# Side-chain requirements for a minibinder against a PTS subunit IIA

A binder at this site had to cover greasy leucine and phenylalanine side chains while accommodating nearby histidines, asparagines and exposed backbone groups, which are costly to strip of water without a replacement partner. The target was PTS sugar transporter subunit IIA from Marinococcus, possibly a single domain of it, and the binder was a 94-residue helical protein. All structures and effects on binding were obtained by computation, and none was measured.

Target sequence: MKFLPEEMINVQHPVSSPEEAIRAAGDLLEKEKTISSSYIQAMVEAYISQGAYFVLAPGVAVPHARPQDGALESAISFVQLEEPVVFGHSTNDPVTLVFGLSAASNDEHLHILQKLTMLLNDPSTIEHMKKAQNVEDIKKIIQRSGMKK

Starting binder: GLKEVRELQKKIDVVSKEVKELAKMPPSPERDKLVKEAEKQRLRAQQATFVEQEVLDYTPETEEMKEENKKARKELKEVKKEVHKVHRKIKKLQ

Predicted structure:
Amino acid sequence: MKFLPEEMINVQHPVSSPEEAIRAAGDLLEKEKTISSSYIQAMVEAYISQGAYFVLAPGVAVPHARPQDGALESAISFVQLEEPVVFGHSTNDPVTLVFGLSAASNDEHLHILQKLTMLLNDPSTIEHMKKAQNVEDIKKIIQRSGMKK
Amino acid sequence: GLKEVRELQKKIDVVSKEVKELAKMPPSPERDKLVKEAEKQRLRAQQATFVEQEVLDYTPETEEMKEENKKARKELKEVKKEVHKVHRKIKKLQ
Repeated sequence: MKFLPEEMINVQHPVSSPEEAIRAAGDLLEKEKTISSSYIQAMVEAYISQGAYFVLAPGVAVPHARPQDGALESAISFVQLEEPVVFGHSTNDPVTLVFGLSAASNDEHLHILQKLTMLLNDPSTIEHMKKAQNVEDIKKIIQRSGMKK
Repeated sequence: GLKEVRELQKKIDVVSKEVKELAKMPPSPERDKLVKEAEKQRLRAQQATFVEQEVLDYTPETEEMKEENKKARKELKEVKKEVHKVHRKIKKLQ
């Protein structure tokens, strides 16, 4: 499991669309070989066909696909967007924080999702992540939350 | 189930609007505390509804994960109560 390793964190990332935001999170997962490129395609297709169902909380999106779509390892990537993006969610837009999620099985999917929700359980954590200037700021937030490993 | 998710989402939407109106009131210790509590319970509730949707879509494979899903559903029940309490507190202050 690769839960928000430094190599999968990108801060102040410019995008011009929800699709670009999803791909940015997916590119981090693929770079670290936790997914195949077909998984990124599946995440984008899920957004196009189903809309903003993966916007978990105000300002927070969790794009993901199914294990069989090309997940190789359980992982969470993170992209803080330079500018907020409207995904089309009724109450949680606009999105600033994008967490790409991959898992190789249903149990791993549910487990890593639980871990992510524990991290994001405090509104101050979300606000600090939105204001982060660099990767070190994100690392400190994760460390203070007690989500080590 | 899906019915519980829809019902809680409706309550979340109501509280979200009420918090926006509450934020327009003159600042006070009572108002500031309630805004913070309401946003905390709204976030908690939104996450609980999201988790329930995922539990419905991703069948657990082990007894360990089935037990974790039971905890998530207990959290859903608890946060429904907390959202109701916050709603009542907002109405009393207004």

The binder initially engaged the target mainly through its second helix and the following loop. Each step altered the parent, meaning the best design up to that point, and was compared with it.

## The second helix and its supporting scaffold

In step 1, R42H/E54M was predicted to weaken binding severely. Binder Arg42 had rested against target Pro58 and hydrogen-bonded to the backbone of target Thr91, while binder Glu54 had hydrogen-bonded to target His64 and His109. Histidine has less reach than arginine, and methionine cannot replace a carboxylate's polar bonds. The variant could not be placed reliably on the target, and either change might have been responsible.

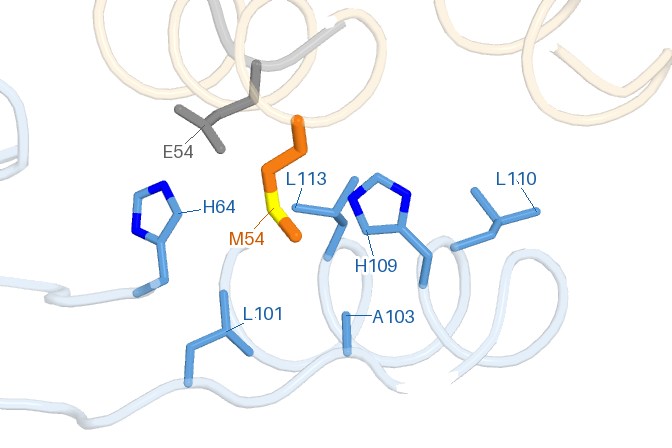
E54M is shown with target His64, His109 and Leu113, with the old side chain in gray, the new one in orange and target residues in blue. Dashes in these pictures mark polar contacts in a single prediction; a bond that most other predictions lack is treated as absent in the text.

Step 2, E4K/V83I, was predicted to boost binding and gave a new parent. Neither position, in the binder's first and third helices respectively, made lasting contact with the target before or after. The contacts therefore did not explain the gain, which could not be assigned to either change.

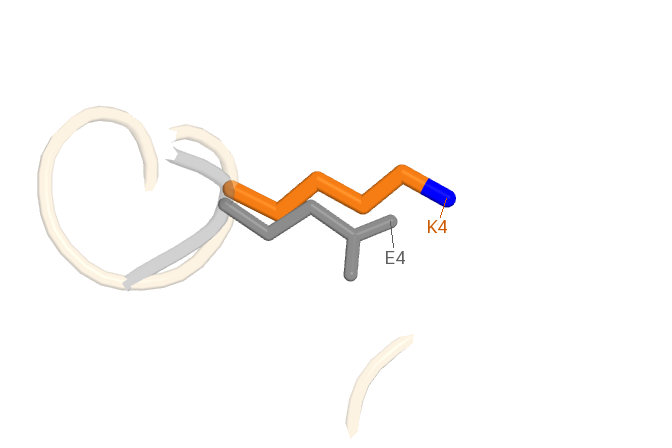
E4K is shown in close-up, with no target residue near enough to draw.

## The loop after the second helix

P60E, in step 3, was predicted to diminish binding sharply and was discarded. Binder Pro60 had only grazed target Asp107, and glutamate made no steady contact. Neighboring binder Thr59 and Glu61 lost hydrogen bonds to target Asn106. In this parent, proline's rigidity may have helped shape the loop, and an added negative charge near target Asp107 may have been unfavorable.

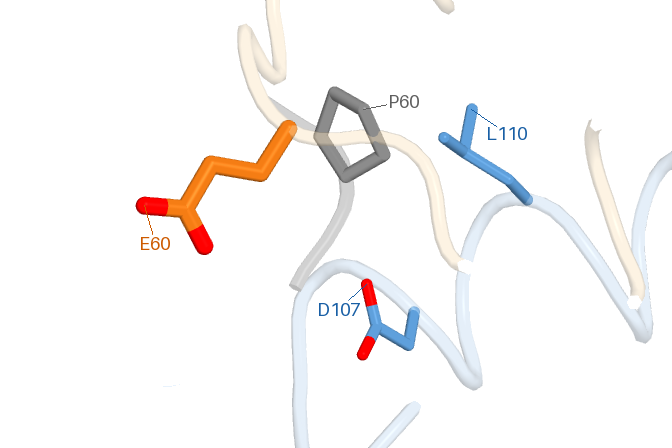
P60E is shown with target Asp107 and Leu110.

In step 4, E61D was predicted to weaken binding, so the parent stood. Binder Glu61 had lain against target Asn106 and Asp107 and hydrogen-bonded to the Asn106 backbone. Aspartate kept only its own backbone bond to target Asp107 and remained close to that like charge. The shorter side chain apparently gave up useful reach without relieving the repulsion.

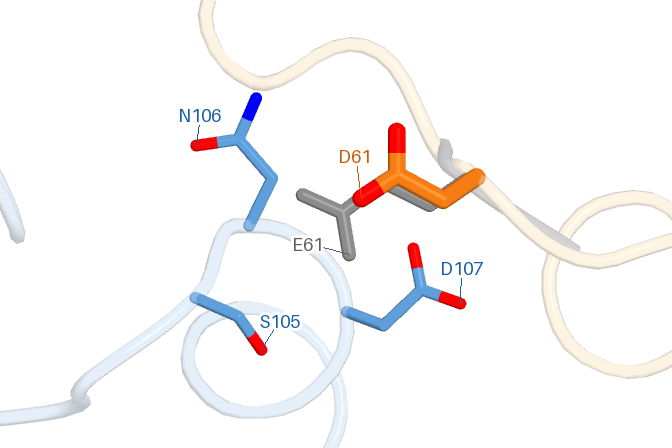
E61D is shown with target Ser105, Asn106 and Asp107.

## The central helical face

For L43M, step 5, a large loss of binding was predicted, and the change was dropped. On the binder's second helix, Leu43 had fitted against target Asn121, Asp122, Pro123 and Ile126. Methionine retained Ile126 but otherwise turned toward target Ala57 and Pro58, and binder Gln46 lost its hydrogen bond to target Asn92. A flexible, unbranched chain may have held this patch less well than leucine.

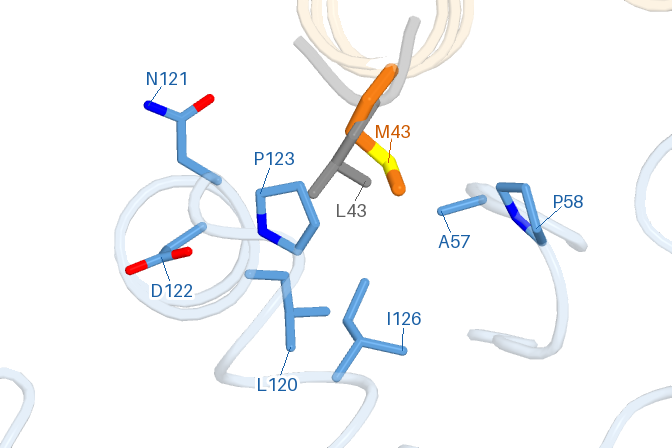
L43M is shown with target Ala57, Pro58, Pro123 and Ile126.

Step 6 introduced F50W, which was predicted to diminish binding greatly and was not kept. Binder Phe50 had sat against a hydrophobic cluster formed by target Phe54, Leu56 and Leu113. Tryptophan preserved those contacts, reached target Val62 and hydrogen-bonded to the backbone of target Tyr53. However, binder Leu43 left target Asp122 and Ile126, and binder Gln47 lost its bond to the backbone of target Leu120. The larger ring probably gained local contact at the expense of the fit along the helix.

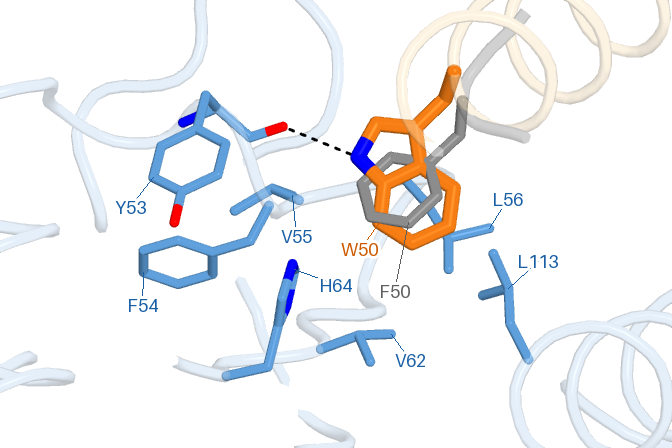
F50W is shown with target Tyr53, Phe54, Leu56, Val62 and Leu113.

D32K/H84D, step 7, was predicted to leave binding essentially unchanged, and the parent was retained. Neither binder position, in the second and third helices, steadily touched the target in either design, consistent with tolerance of the altered charges. Binder Gln46 again lost its bond to target Asn92, so that loss did not necessarily carry a penalty.

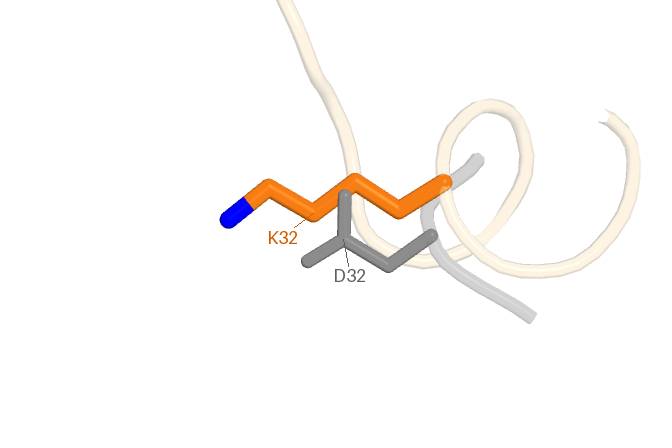
D32K is shown in close-up, with no target residue within drawing range.

In step 8, E54L was predicted to weaken binding drastically and was rejected. Leucine kept the contact that binder Glu54 had made with target Leu113, but could not hydrogen-bond to target His64 or His109. The binder shifted, and its Leu43 left target Asp122, Pro123 and Ile126. As with methionine in step 1, a nonpolar side chain probably deprived the histidines of a partner that helped position the helix.

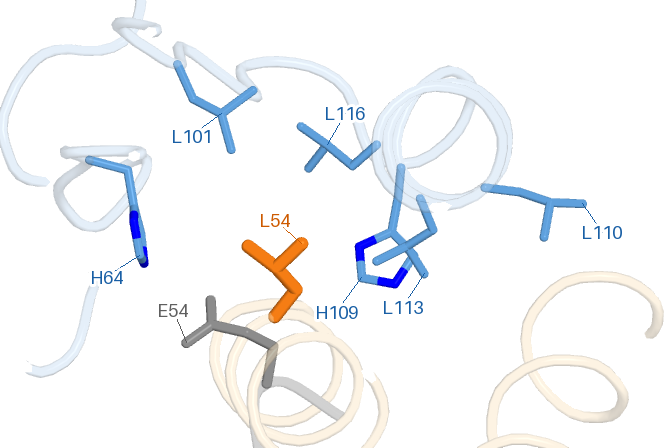
E54L is shown with target His64, His109 and Leu113.

L43Y was predicted to strengthen binding in step 9 and became part of the parent. Tyrosine kept leucine's contact with target Pro123, gave up those with target Asn121, Asp122 and Ile126, reached target Ala57 and hydrogen-bonded to the backbone of target Leu120. Binder Arg44 gained a bond to the backbone of target Asn121, and binder Val51 met target Thr117, although the loop's Thr59 and Glu61 released target Asn106. A rigid ring with a polar tip appeared to suit this mix of nonpolar surface and exposed backbone better than leucine or methionine.

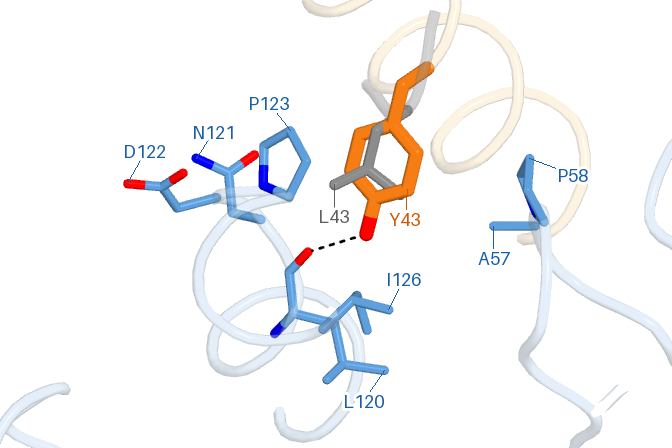
L43Y is shown with target Ala57, Leu120, Asn121 and Pro123.

Step 10, E39A/Q47L, was predicted to boost binding, and both changes were carried forward. Binder position 39 had no persistent target contact with either side chain. At binder position 47, glutamine's hydrogen bond to the target Leu120 backbone gave way to leucine packing against target Leu56. With binder Tyr43 already bonded to that backbone, a hydrophobic neighbor may have been more useful, although Q47L was not tested alone.

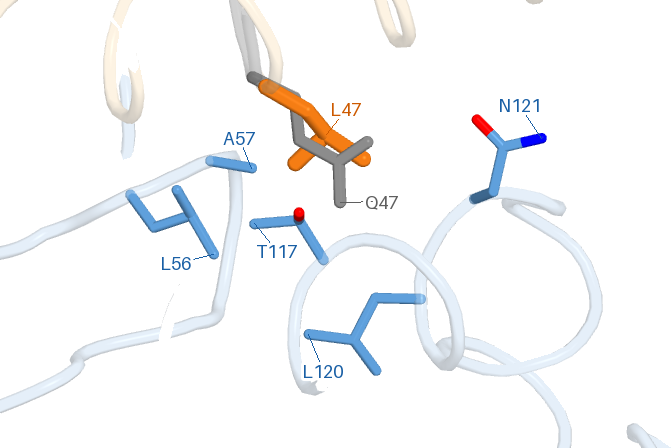
Q47L is shown with target Leu56, Thr117 and Leu120.

## The edge at target Thr91 and Asn92

In step 11, K3E/H84D was predicted to diminish binding steeply and was set aside. Binder position 3 remained away from the target. In the current parent, unlike that of step 7, binder His84 lay against target Thr91 and hydrogen-bonded to it, and aspartate lost this engagement. Binder Lys40 also left target Pro123, and binder Arg44 left target Asn121. Position 84 was the likelier cause, but this pair alone could not establish that.

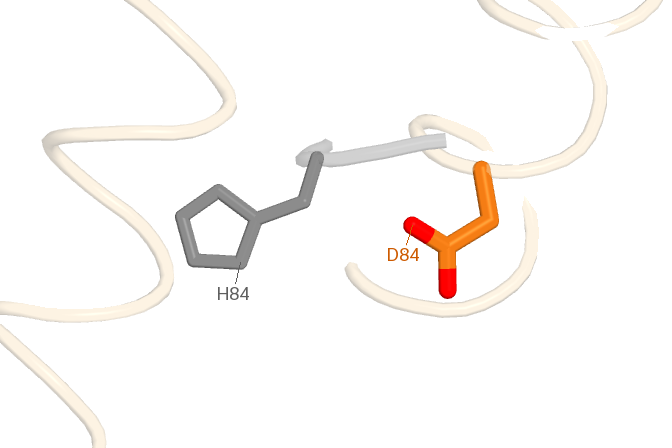
H84D is shown with the old binder laid onto the new pose and no target residue near enough to draw.

Q46G/L47Q, step 12, was predicted to weaken binding substantially, leaving the parent in place. Glycine removed the hydrogen bond from binder Gln46 to target Asn92. Glutamine only brushed target Leu56, where binder Leu47 had packed, and did not recover its earlier backbone bond. The binder moved, and its Lys40 and Arg44 lost their contacts with target Pro123 and Asn121. Glycine's poor helix propensity may have contributed, but the effects were not separable.

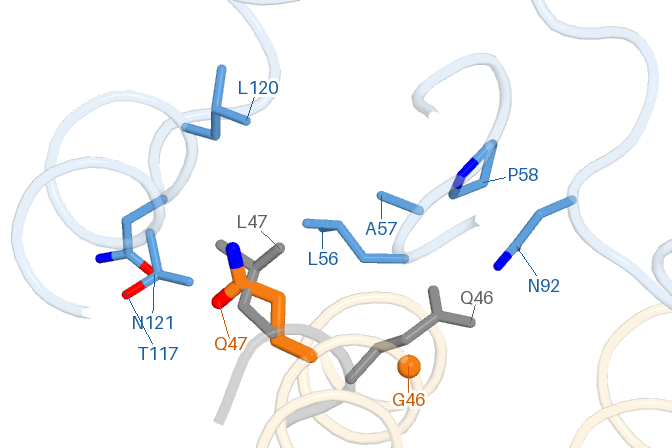
Q46G/L47Q is shown with target Leu56, Asn92, Leu120 and Asn121.

For P60E/H84D in step 13, no appreciable change in binding was predicted, and the parent stayed. Binder Asp84 here maintained histidine's packing and hydrogen bond with target Thr91, while binder position 60 had no steady contact in either design. The loop had already loosened its hold on target Asn106 in step 9, which may explain why P60E was tolerated here, unlike in step 3.

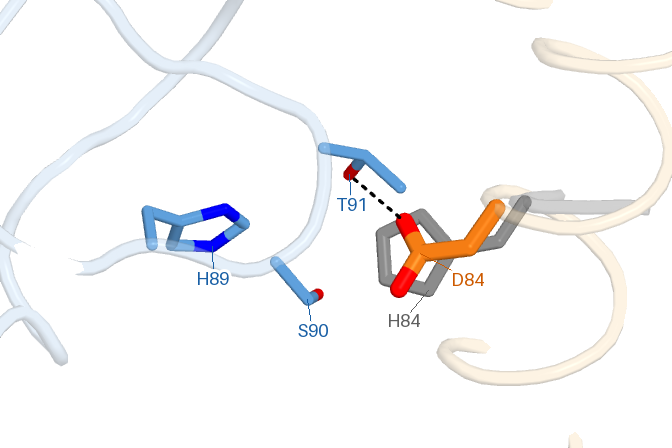
H84D is shown with target His89, Ser90 and Thr91.

H84D alone, step 14, was predicted to diminish binding heavily and was not adopted. Binder Asp84 failed to engage target Thr91, binder Arg44 lost target Asn121, and binder Val51 lost target Leu113. This change was thus sufficient for a loss like that of step 11. Together with steps 7 and 13, the result suggested that aspartate was costly when it broke an existing contact with target Thr91. Why that contact survived alongside P60E was unclear.

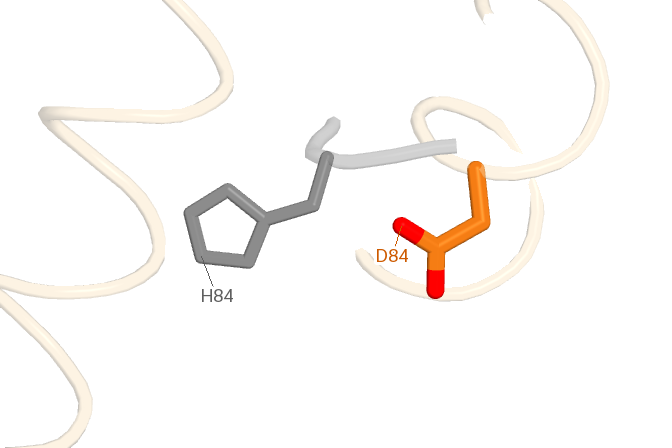
H84D is shown with the previous binder superimposed on the new pose and no target residue close enough to appear.

In step 15, Q46G/H84D was predicted to weaken binding greatly and was discarded. Binder Gly46 could not reproduce glutamine's bond to target Asn92, and binder Asp84 lacked histidine's contact with target Thr91. The binder shifted so that its Arg42 bonded to those target residues instead, while its Lys40 and Arg44 disengaged. Because H84D alone had been so damaging, glycine's share remained unknown.

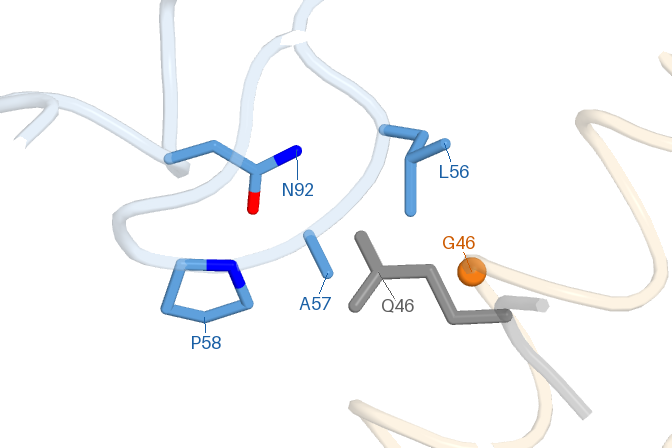
Q46G is shown with target Leu56, Ala57, Pro58 and Asn92.

## The tyrosine contacts and the first helix

Y43M/E54T, step 16, was predicted to diminish binding severely and was rejected. No dependable binding arrangement emerged. Methionine lacked the ring and hydroxyl with which binder Tyr43 had engaged target Pro123 and Leu120, and threonine was probably too short to replace binder Glu54 at target His64 and His109. Both readings agreed with earlier steps, but neither was isolated here.

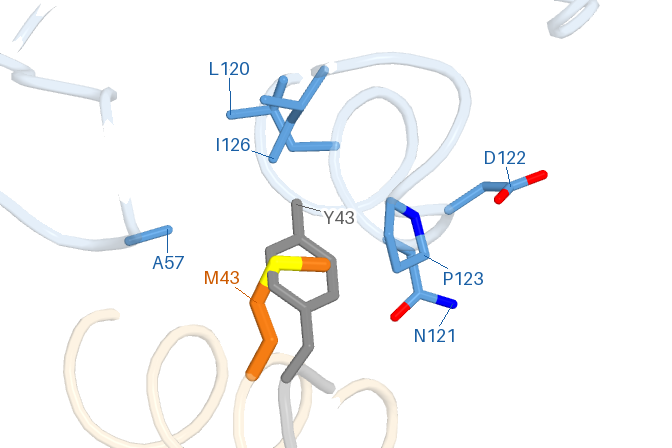
Y43M is shown with target Ala57, Leu120 and Pro123.

In step 17, Y43F/Y58Q was predicted to weaken binding sharply, so both tyrosines were retained. Phenylalanine lacked the hydroxyl that binder Tyr43 offered to the target Leu120 backbone. Glutamine removed the broad ring that binder Tyr58 had laid against target Arg66, Asn106, His109 and Leu110. The variant's position on the target was uncertain, and the loss could not be apportioned.

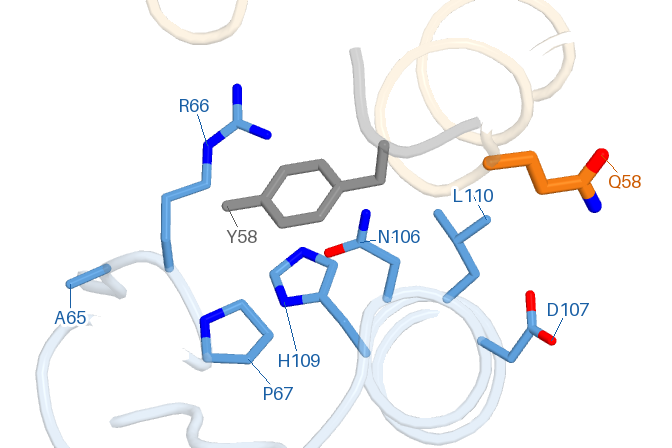
Y58Q is shown with target Arg66, Asn106, His109 and Leu110, with the variant laid onto the earlier design's pose.

V14A, step 18, was predicted to have little effect on binding and did not replace the parent. Neither valine nor alanine at this position in the binder's first helix made sustained target contact, so trimming the side chain apparently cost the interface little.

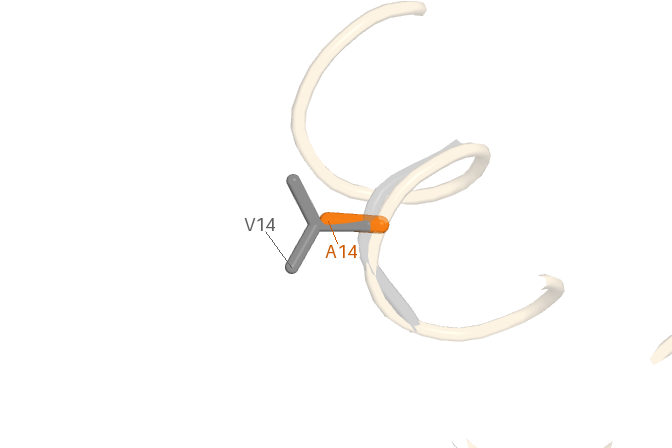
V14A is shown in close-up, with no target residue near enough to include.

## Requirements of the site

The best design came from step 10 and carried E4K/E39A/L43Y/Q47L/V83I. It was predicted to bind much more strongly than the starting design, and its interface was modelled with confidence.

Final binder: GLKKVRELQKKIDVVSKEVKELAKMPPSPERDKLVKEAAKQRYRAQLATFVEQEVLDYTPETEEMKEENKKARKELKEVKKEIHKVHRKIKKLQ

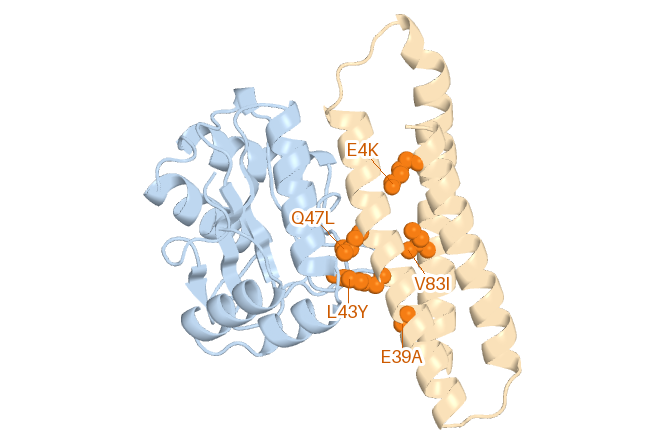
The whole final complex is shown with the target in pale blue, the binder in pale orange and side chains that differ from the start as orange spheres.

The predictions favored a binder whose second helix combined a closely fitted hydrophobic center with polar anchors on either side. At the center, binder Phe50 suited target Phe54, Leu56 and Leu113, supported by binder Leu47, Val51 and Val55. On one side, they favored tyrosine at binder position 43 to cover target Ala57 and Pro123 and bond to the Leu120 backbone, with binder Arg44 at target Asn121. On the other, they favored glutamate at binder position 54 for target His64 and His109. Binder His84 was the more dependable partner for target Thr91. Binder Tyr58, Leu47 and Gln46 were also best retained, although the evidence came only from paired changes.

The predictions disfavored nonpolar or short replacements for binder Glu54, tryptophan at position 50, methionine at position 43, and aspartate at position 84 where it cost the contact with target Thr91. While the binder's loop was bonded to target Asn106, they also argued against replacing its Pro60 with glutamate or shortening its Glu61.